# Varying a minibinder against a Nocardioides anti-anti-sigma factor

The target is an anti-anti-sigma factor from Nocardioides.

Target sequence: MTTSVHTLSDVGATGDADGATIRLVGSFDARCTAEVRDALHALLAEHRTVVVDLAEVHGVDLTALRVLAAASHQAQREGHHVVLRGCGPAVRRLLHLSHLIRAVEVERVAVPA

Starting binder: PKELIRRQPKRLAELGVTEEMAIKAFERVMEENEVELQIFIQLYGFKSDEAEDKFEDFLYELIDAQ

Predicted structure:
Amino acid sequence: MTTSVHTLSDVGATGDADGATIRLVGSFDARCTAEVRDALHALLAEHRTVVVDLAEVHGVDLTALRVLAAASHQAQREGHHVVLRGCGPAVRRLLHLSHLIRAVEVERVAVPA
Amino acid sequence: PKELIRRQPKRLAELGVTEEMAIKAFERVMEENEVELQIFIQLYGFKSDEAEDKFEDFLYELIDAQ
Repeated sequence: MTTSVHTLSDVGATGDADGATIRLVGSFDARCTAEVRDALHALLAEHRTVVVDLAEVHGVDLTALRVLAAASHQAQREGHHVVLRGCGPAVRRLLHLSHLIRAVEVERVAVPA
Repeated sequence: PKELIRRQPKRLAELGVTEEMAIKAFERVMEENEVELQIFIQLYGFKSDEAEDKFEDFLYELIDAQ
């Protein structure tokens, strides 16, 4: 894996005491859902908040978004949070059209000072 | 696309937006400038997160209808 376009070959985590980040690059679709689910499960066992960074995601399908929604719901039941950061137009469009926008926690865009 | 917005004055009133506001937001969706869209919506100041989400639903439904 070099830099772009691929699903989850560049899944990385940067954790601190209270949180961790999974960064996704390229296509986030059904082909990588098991890997993402496993990574989320592992990080949620060690962190109260896991951020899923979608800023470099350009393609997405409903199966993949449903994995995030299910993980978010389960995390909330256990007092944890899954937060989506950097949702681009493709991700936001599908979240809205599928009515999953309220089933996930989306980080608001920072308004410049 | 602007015509679809102009034909729905009752829906715009229910969403709490003017025709002009909705057109400007839709232009940002067409340009795929998500950051500018979110800033524009945040500065507009909807009464609730639900109202904001319903307006965004409306915008993305318009794009899908094209």

All structures and binding effects described here are computational predictions, not laboratory measurements.

## Round 1: E34M/Q42D/D53Q

With E34M/Q42D/D53Q, binding is expected to fall far below that of the starting design, our first incumbent. Originally, binder Glu34 and Asp53 form salt bridges with target Arg92 and Arg102, respectively, and binder Gln42 hydrogen-bonds to the backbone of target Val109. The variant cannot be placed reliably, and any of these changes could be responsible.

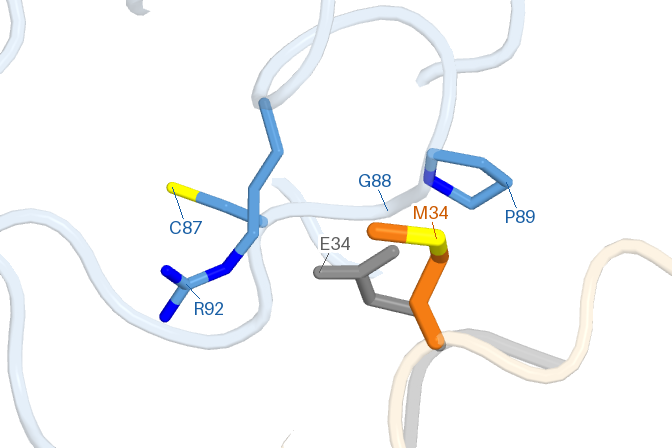
E34M overlaid on the earlier pose near target Pro89 and Arg92, with the old side chain gray, the new one orange and target residues blue. Here and below, any dashes link polar atoms that lie close in one sampled model; only those that persist from model to model count as bonds in the text.

## Round 2: K54Y

K54Y, in the binder's fifth helix, is predicted to weaken binding greatly. Lys54 only grazes target Arg102, yet the tyrosine variant has no dependable placement. So small a contact does not explain the loss.

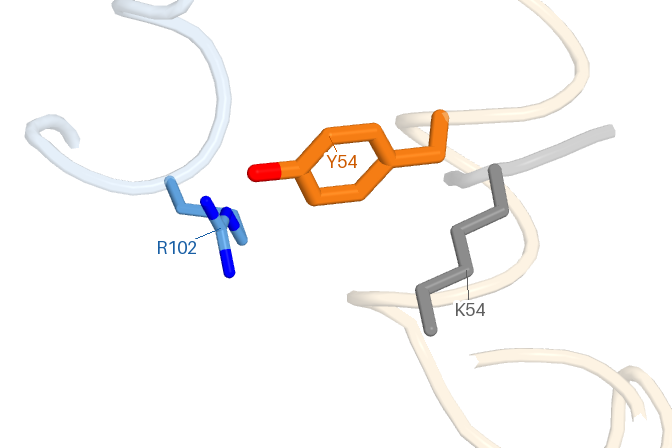
K54Y beside target Arg102.

## Round 3: E31K/L43R/D49R

E31K/L43R/D49R greatly improves predicted binding, and all three changes enter the incumbent. In the binder's fourth helix, Leu43 has no lasting contact, whereas Arg43 rests against target Val111 and hydrogen-bonds to the backbone of target Pro112. Binder position 31 stays off the interface, and Arg49 trades a salt bridge with target Arg108 for packing against it, despite their like charges. The added hold on the target's terminal loop is a plausible cause, though no change is tested alone here.

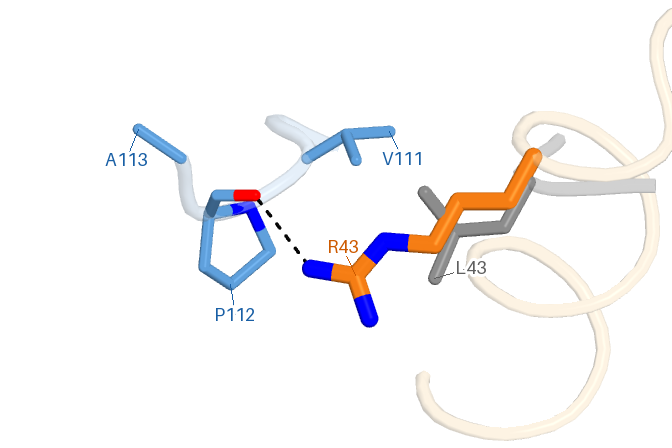
L43R beside target Val111, Pro112 and Ala113.

## Round 4: L37E/Q42N/R43I

For L37E/Q42N/R43I, the computed verdict is strongly detrimental, and no reliable complex emerges. Binder Leu37 has no steady contact to lose, but shortening Gln42 and replacing Arg43 may cost both their hydrogen bonds to the target backbone.

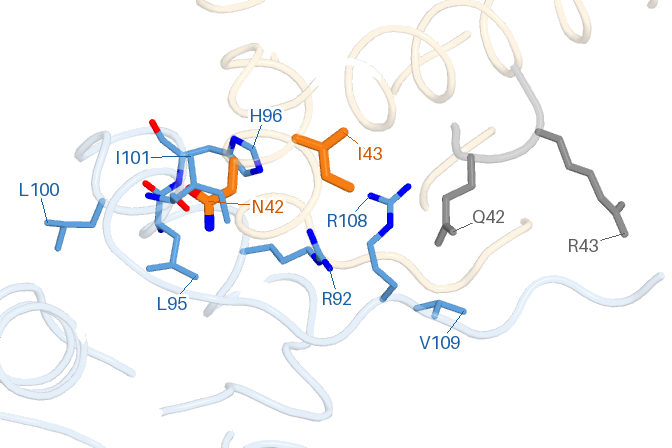
Q42N and R43I overlaid on the earlier pose, with target Arg92, His96, Arg108 and Val109.

## Round 5: E34K

Once E34K is introduced, binding is expected to drop sharply from the incumbent's level. Glu34, in the binder's fourth helix, lies against target Gly88 and Pro89 and pairs with target Arg92. Lysine still touches the latter two, but turns a salt bridge into a meeting of positive charges, the likely source of the penalty.

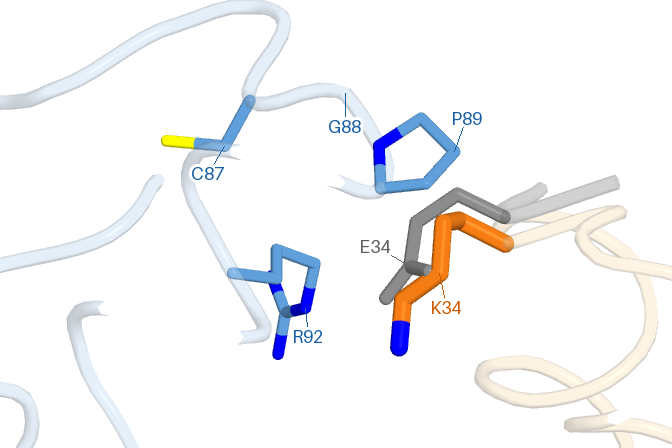
E34K beside target Gly88, Pro89 and Arg92.

## Round 6: I39V/Q42N/R49D

I39V/Q42N/R49D in the binder weakens modelled binding severely. The smaller Val39 loses target Pro112, while Asn42 loses the backbone hydrogen bond and merely brushes target Val111. Restoring binder Asp49 does not restore its salt bridge. Binder Glu34, Gln38 and Arg43 also shed contacts, suggesting that the whole fourth helix sits less snugly.

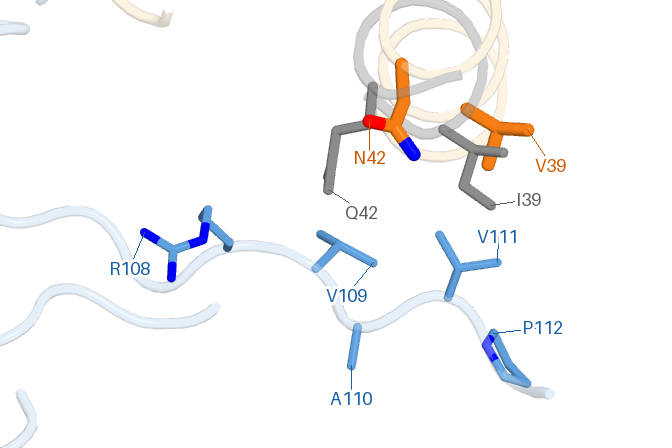
Q42N and I39V along target residues Arg108 to Pro112.

## Round 7: Q38E

Q38E weakens predicted binding. Gln38, in the binder's fourth helix, lies against target Arg92 and Val109. Glutamate adds salt bridges to target Arg92 and Arg108 and a hydrogen bond to the Val109 backbone, but binder Glu56 loses its own bridge to Arg92. Competition for that arginine, or the cost of partly burying a charge, may outweigh the gains.

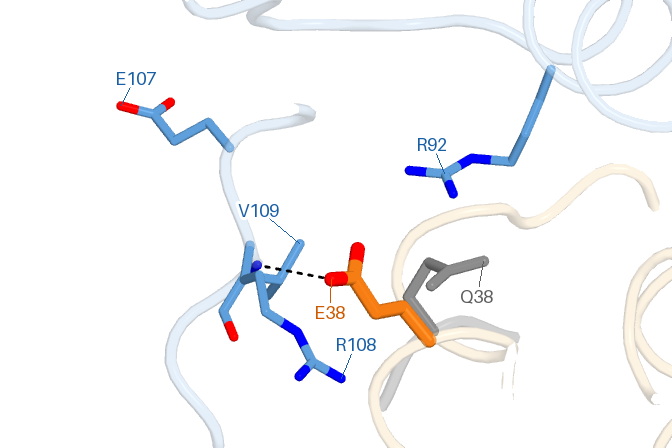
Q38E among target Arg92, Arg108 and Val109.

## Round 8: E34K/E36G/Q42N

The prediction for E34K/E36G/Q42N is heavily unfavorable, with no trustworthy binding geometry. The charge reversal at binder position 34 is already costly alone. Here it comes with a shorter side chain at 42 and, away from the interface at 36, a glycine that could loosen the helix.

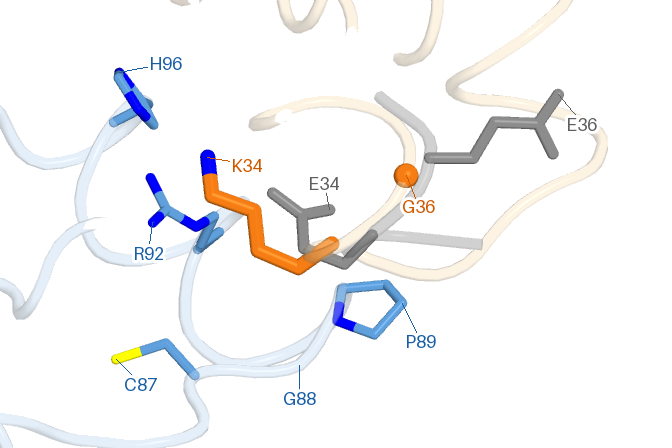
E34K and E36G overlaid on the earlier pose, with target Pro89, Arg92 and His96.

## Round 9: E32D/Q38R/K54T

With E32D/Q38R/K54T, binding is expected to decline steeply. Binder Asp32, in a loop, settles against target Pro89, and binder Thr54 hydrogen-bonds to target Arg102. However, binder Arg38 brings positive charge up to target Arg108, and its neighbors Glu34 and Gln42 lose packing. Repulsion may be disturbing the fourth helix.

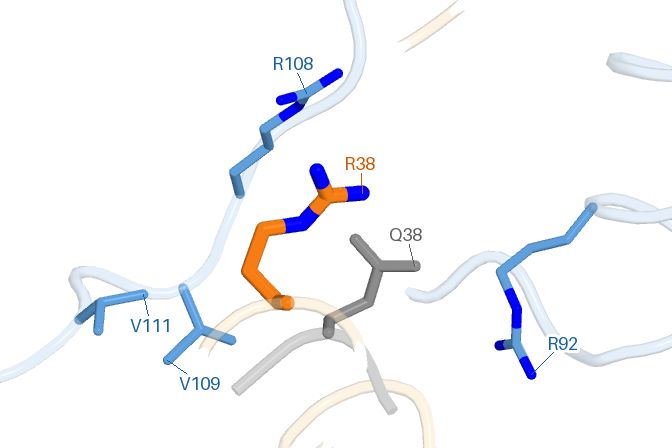
Q38R near target Arg92, Arg108 and Val109.

## Round 10: E32I/D57A/I63V

E32I/D57A/I63V in the binder is computed to weaken binding greatly. Ile32 meets target Pro89, and binder position 63 remains out of contact. Alanine at binder position 57 gives up a hydrogen bond to target His96 and a salt bridge to target Arg102. That loss may dominate, even though binder Glu50 now pairs with the arginine.

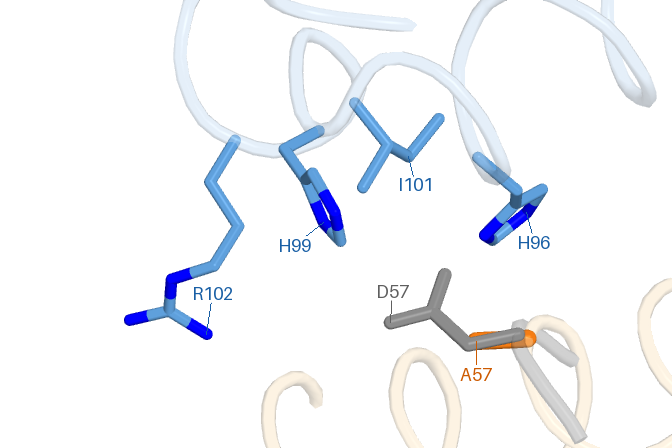
D57A near target His96 and Arg102.

## Round 11: Q38V/Q42W/R43M

Q38V/Q42W/R43M sharply reduces predicted binding and leaves the binder's placement uncertain. These hydrophobic replacements face the target's terminal loop, whose exposed backbone probably suits the original polar side chains better. Tryptophan may also be too bulky.

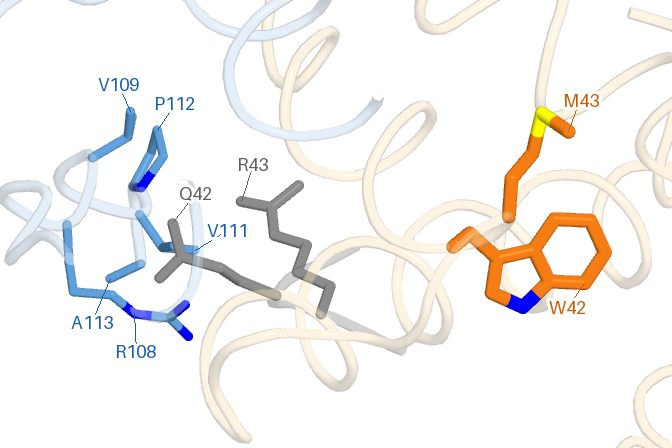
Q42W and R43M overlaid on the earlier pose beside target Val109, Val111 and Pro112.

## Round 12: E56T

For E56T, the computed verdict is about neutral, so the incumbent stays. Binder Glu56 forms a salt bridge with target Arg92 and a hydrogen bond with target His96. Threonine keeps only the packing against that histidine, which binder Asp53 now touches too. These polar bonds therefore appear dispensable.

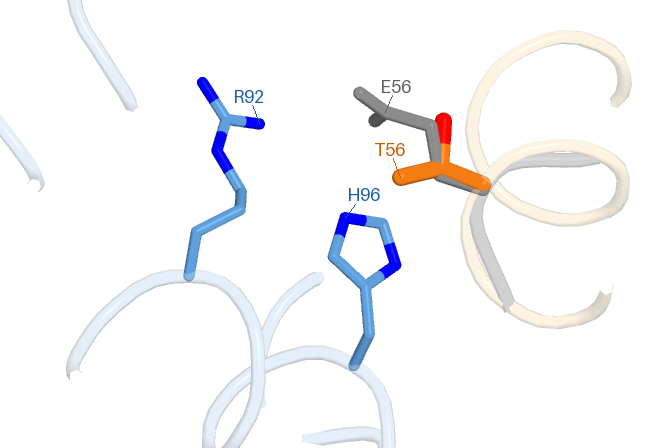
E56T beside target Arg92 and His96.

## Round 13: Q42L

Once Q42L is made, binding is expected to decrease. Leucine preserves the packing against target Arg108 and Val111, but its side chain cannot hydrogen-bond to the backbone of target Val109. This single change is the clearest evidence that the glutamine's amide matters.

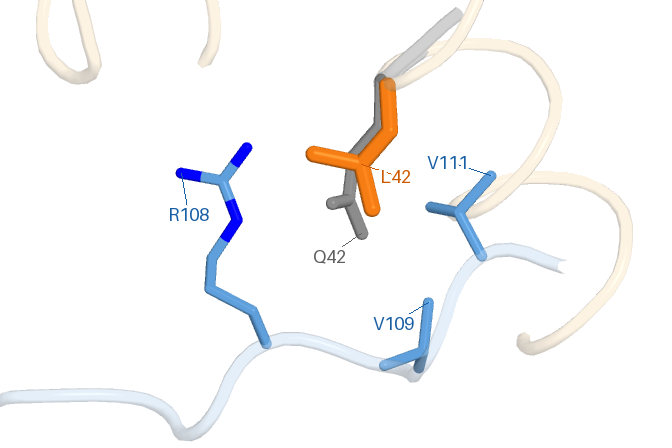
Q42L beside target Arg108, Val109 and Val111.

## Round 14: V35I/Y60I/D64E

V35I/Y60I/D64E in the binder is predicted to weaken binding drastically, yielding no convincing complex. In the incumbent, Val35 only skims target Val109, but Tyr60 spreads across target Arg93, His96 and Leu97, and binder Asp64 pairs with that arginine. Losing the broad aromatic ring is a reasonable suspect, though its effect is not isolated.

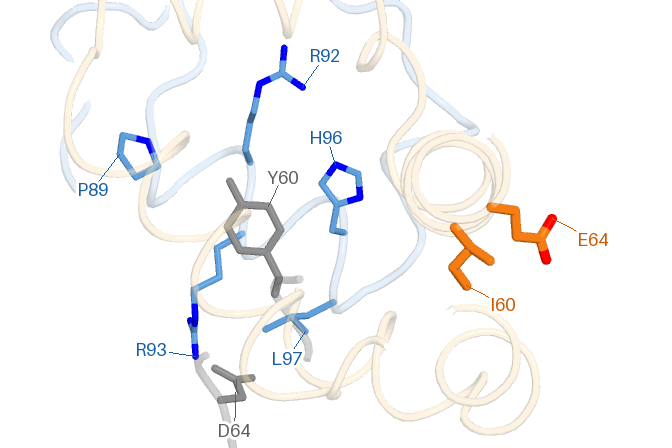
Y60I and D64E overlaid on the earlier pose near target Arg93, His96 and Leu97.

## Round 15: I63L

I63L improves predicted binding and joins the incumbent. Neither side chain at this position in the binder's fifth helix touches the target consistently, so contacts do not explain the gain. Leucine generally suits helices better than beta-branched isoleucine and might steady the neighboring Tyr60 and Asp64.

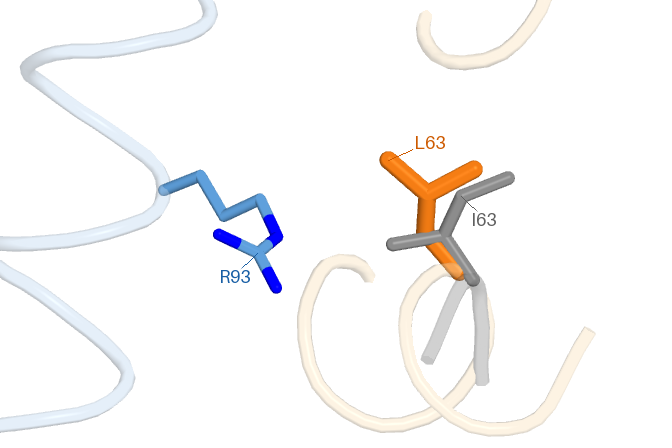
I63L with target Arg93.

## Round 16: R43Y

The modelled verdict on R43Y is detrimental. Tyrosine retains neither the packing against target Val111 nor the hydrogen bond to the backbone of target Pro112. Arginine's flexible reach and hydrogen-bond donors seem better matched to this loop.

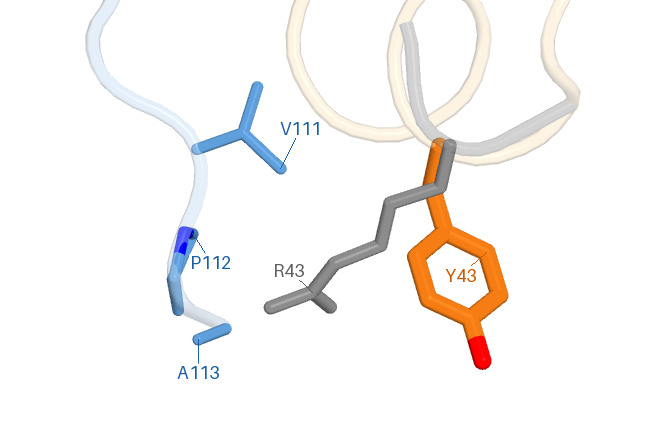
R43Y near target Val111, Pro112 and Ala113.

## Round 17: Q42D/R49M/D57L

With Q42D/R49M/D57L, binding is expected to fall far below the incumbent's, and no reliable arrangement is found. Binder Gln42 and Asp57 had supplied hydrogen bonds to target Val109 and His96, respectively, while binder Arg49 lay against target Arg108. Losing those bonds could explain the drop.

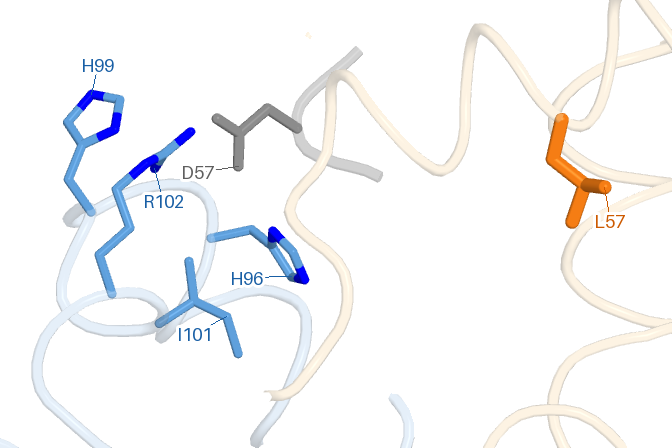
D57L overlaid on the earlier pose near target His96, His99 and Arg102.

## Round 18: E61D

E61D, in the binder's fifth helix, greatly weakens computed binding. Both acids make only glancing contact with target Leu97, which leaves the result unexplained at the interface. Aspartate's poorer fit to helices is one possibility.

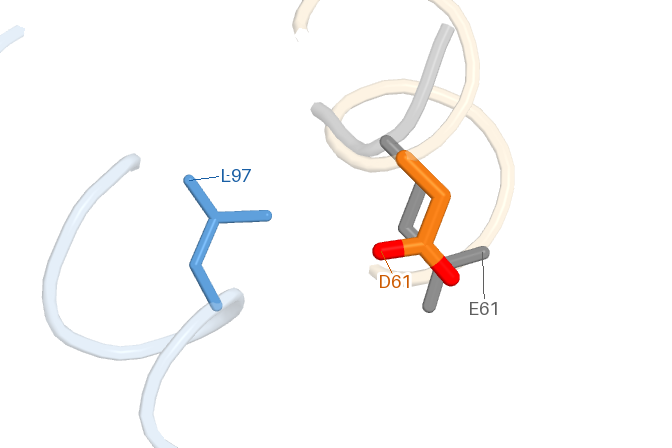
E61D beside target Leu97.

## What the predictions favor

The best design carries E31K/L43R/D49R/I63L and is predicted to bind far better than the start.

Final binder: PKELIRRQPKRLAELGVTEEMAIKAFERVMKENEVELQIFIQRYGFKSREAEDKFEDFLYELLDAQ

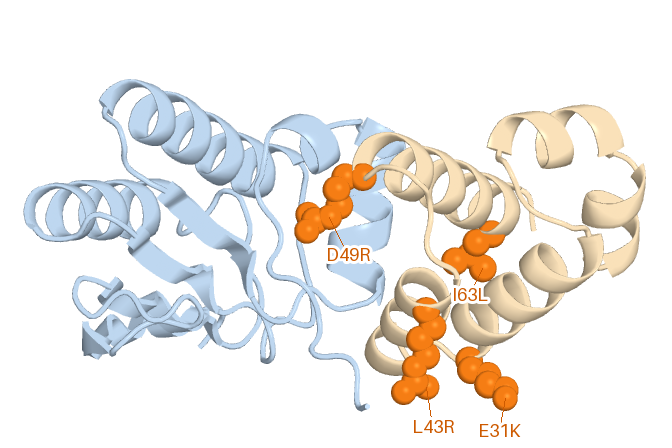
The final complex, with the target pale blue, the binder pale orange and side chains that differ from the start as orange spheres.

On the binder's fourth helix, the predictions favor an acid at 34 for target Arg92 and neutral glutamine over either charge at 38. They prefer long hydrogen-bond donors, Gln42 and Arg43, for the backbone of the target's terminal loop, with binder Ile39 packing alongside.

On the fifth helix, the favored design sets Asp57, aromatic Tyr60 and Asp64 against the target patch of Arg93, His96 and Leu97, although these binder positions are only varied in combinations. Binder position 56 tolerates threonine, and helix-friendly Glu61 and Leu63 are preferred despite little or no contact.

The predictions argue against positive charge at binder positions 34 or 38, shorter or hydrophobic replacements at 42 and 43, tyrosine at 54 and aspartate at 61. Although this target surface is rich in arginine, they reward well-placed acids rather than simply more of them.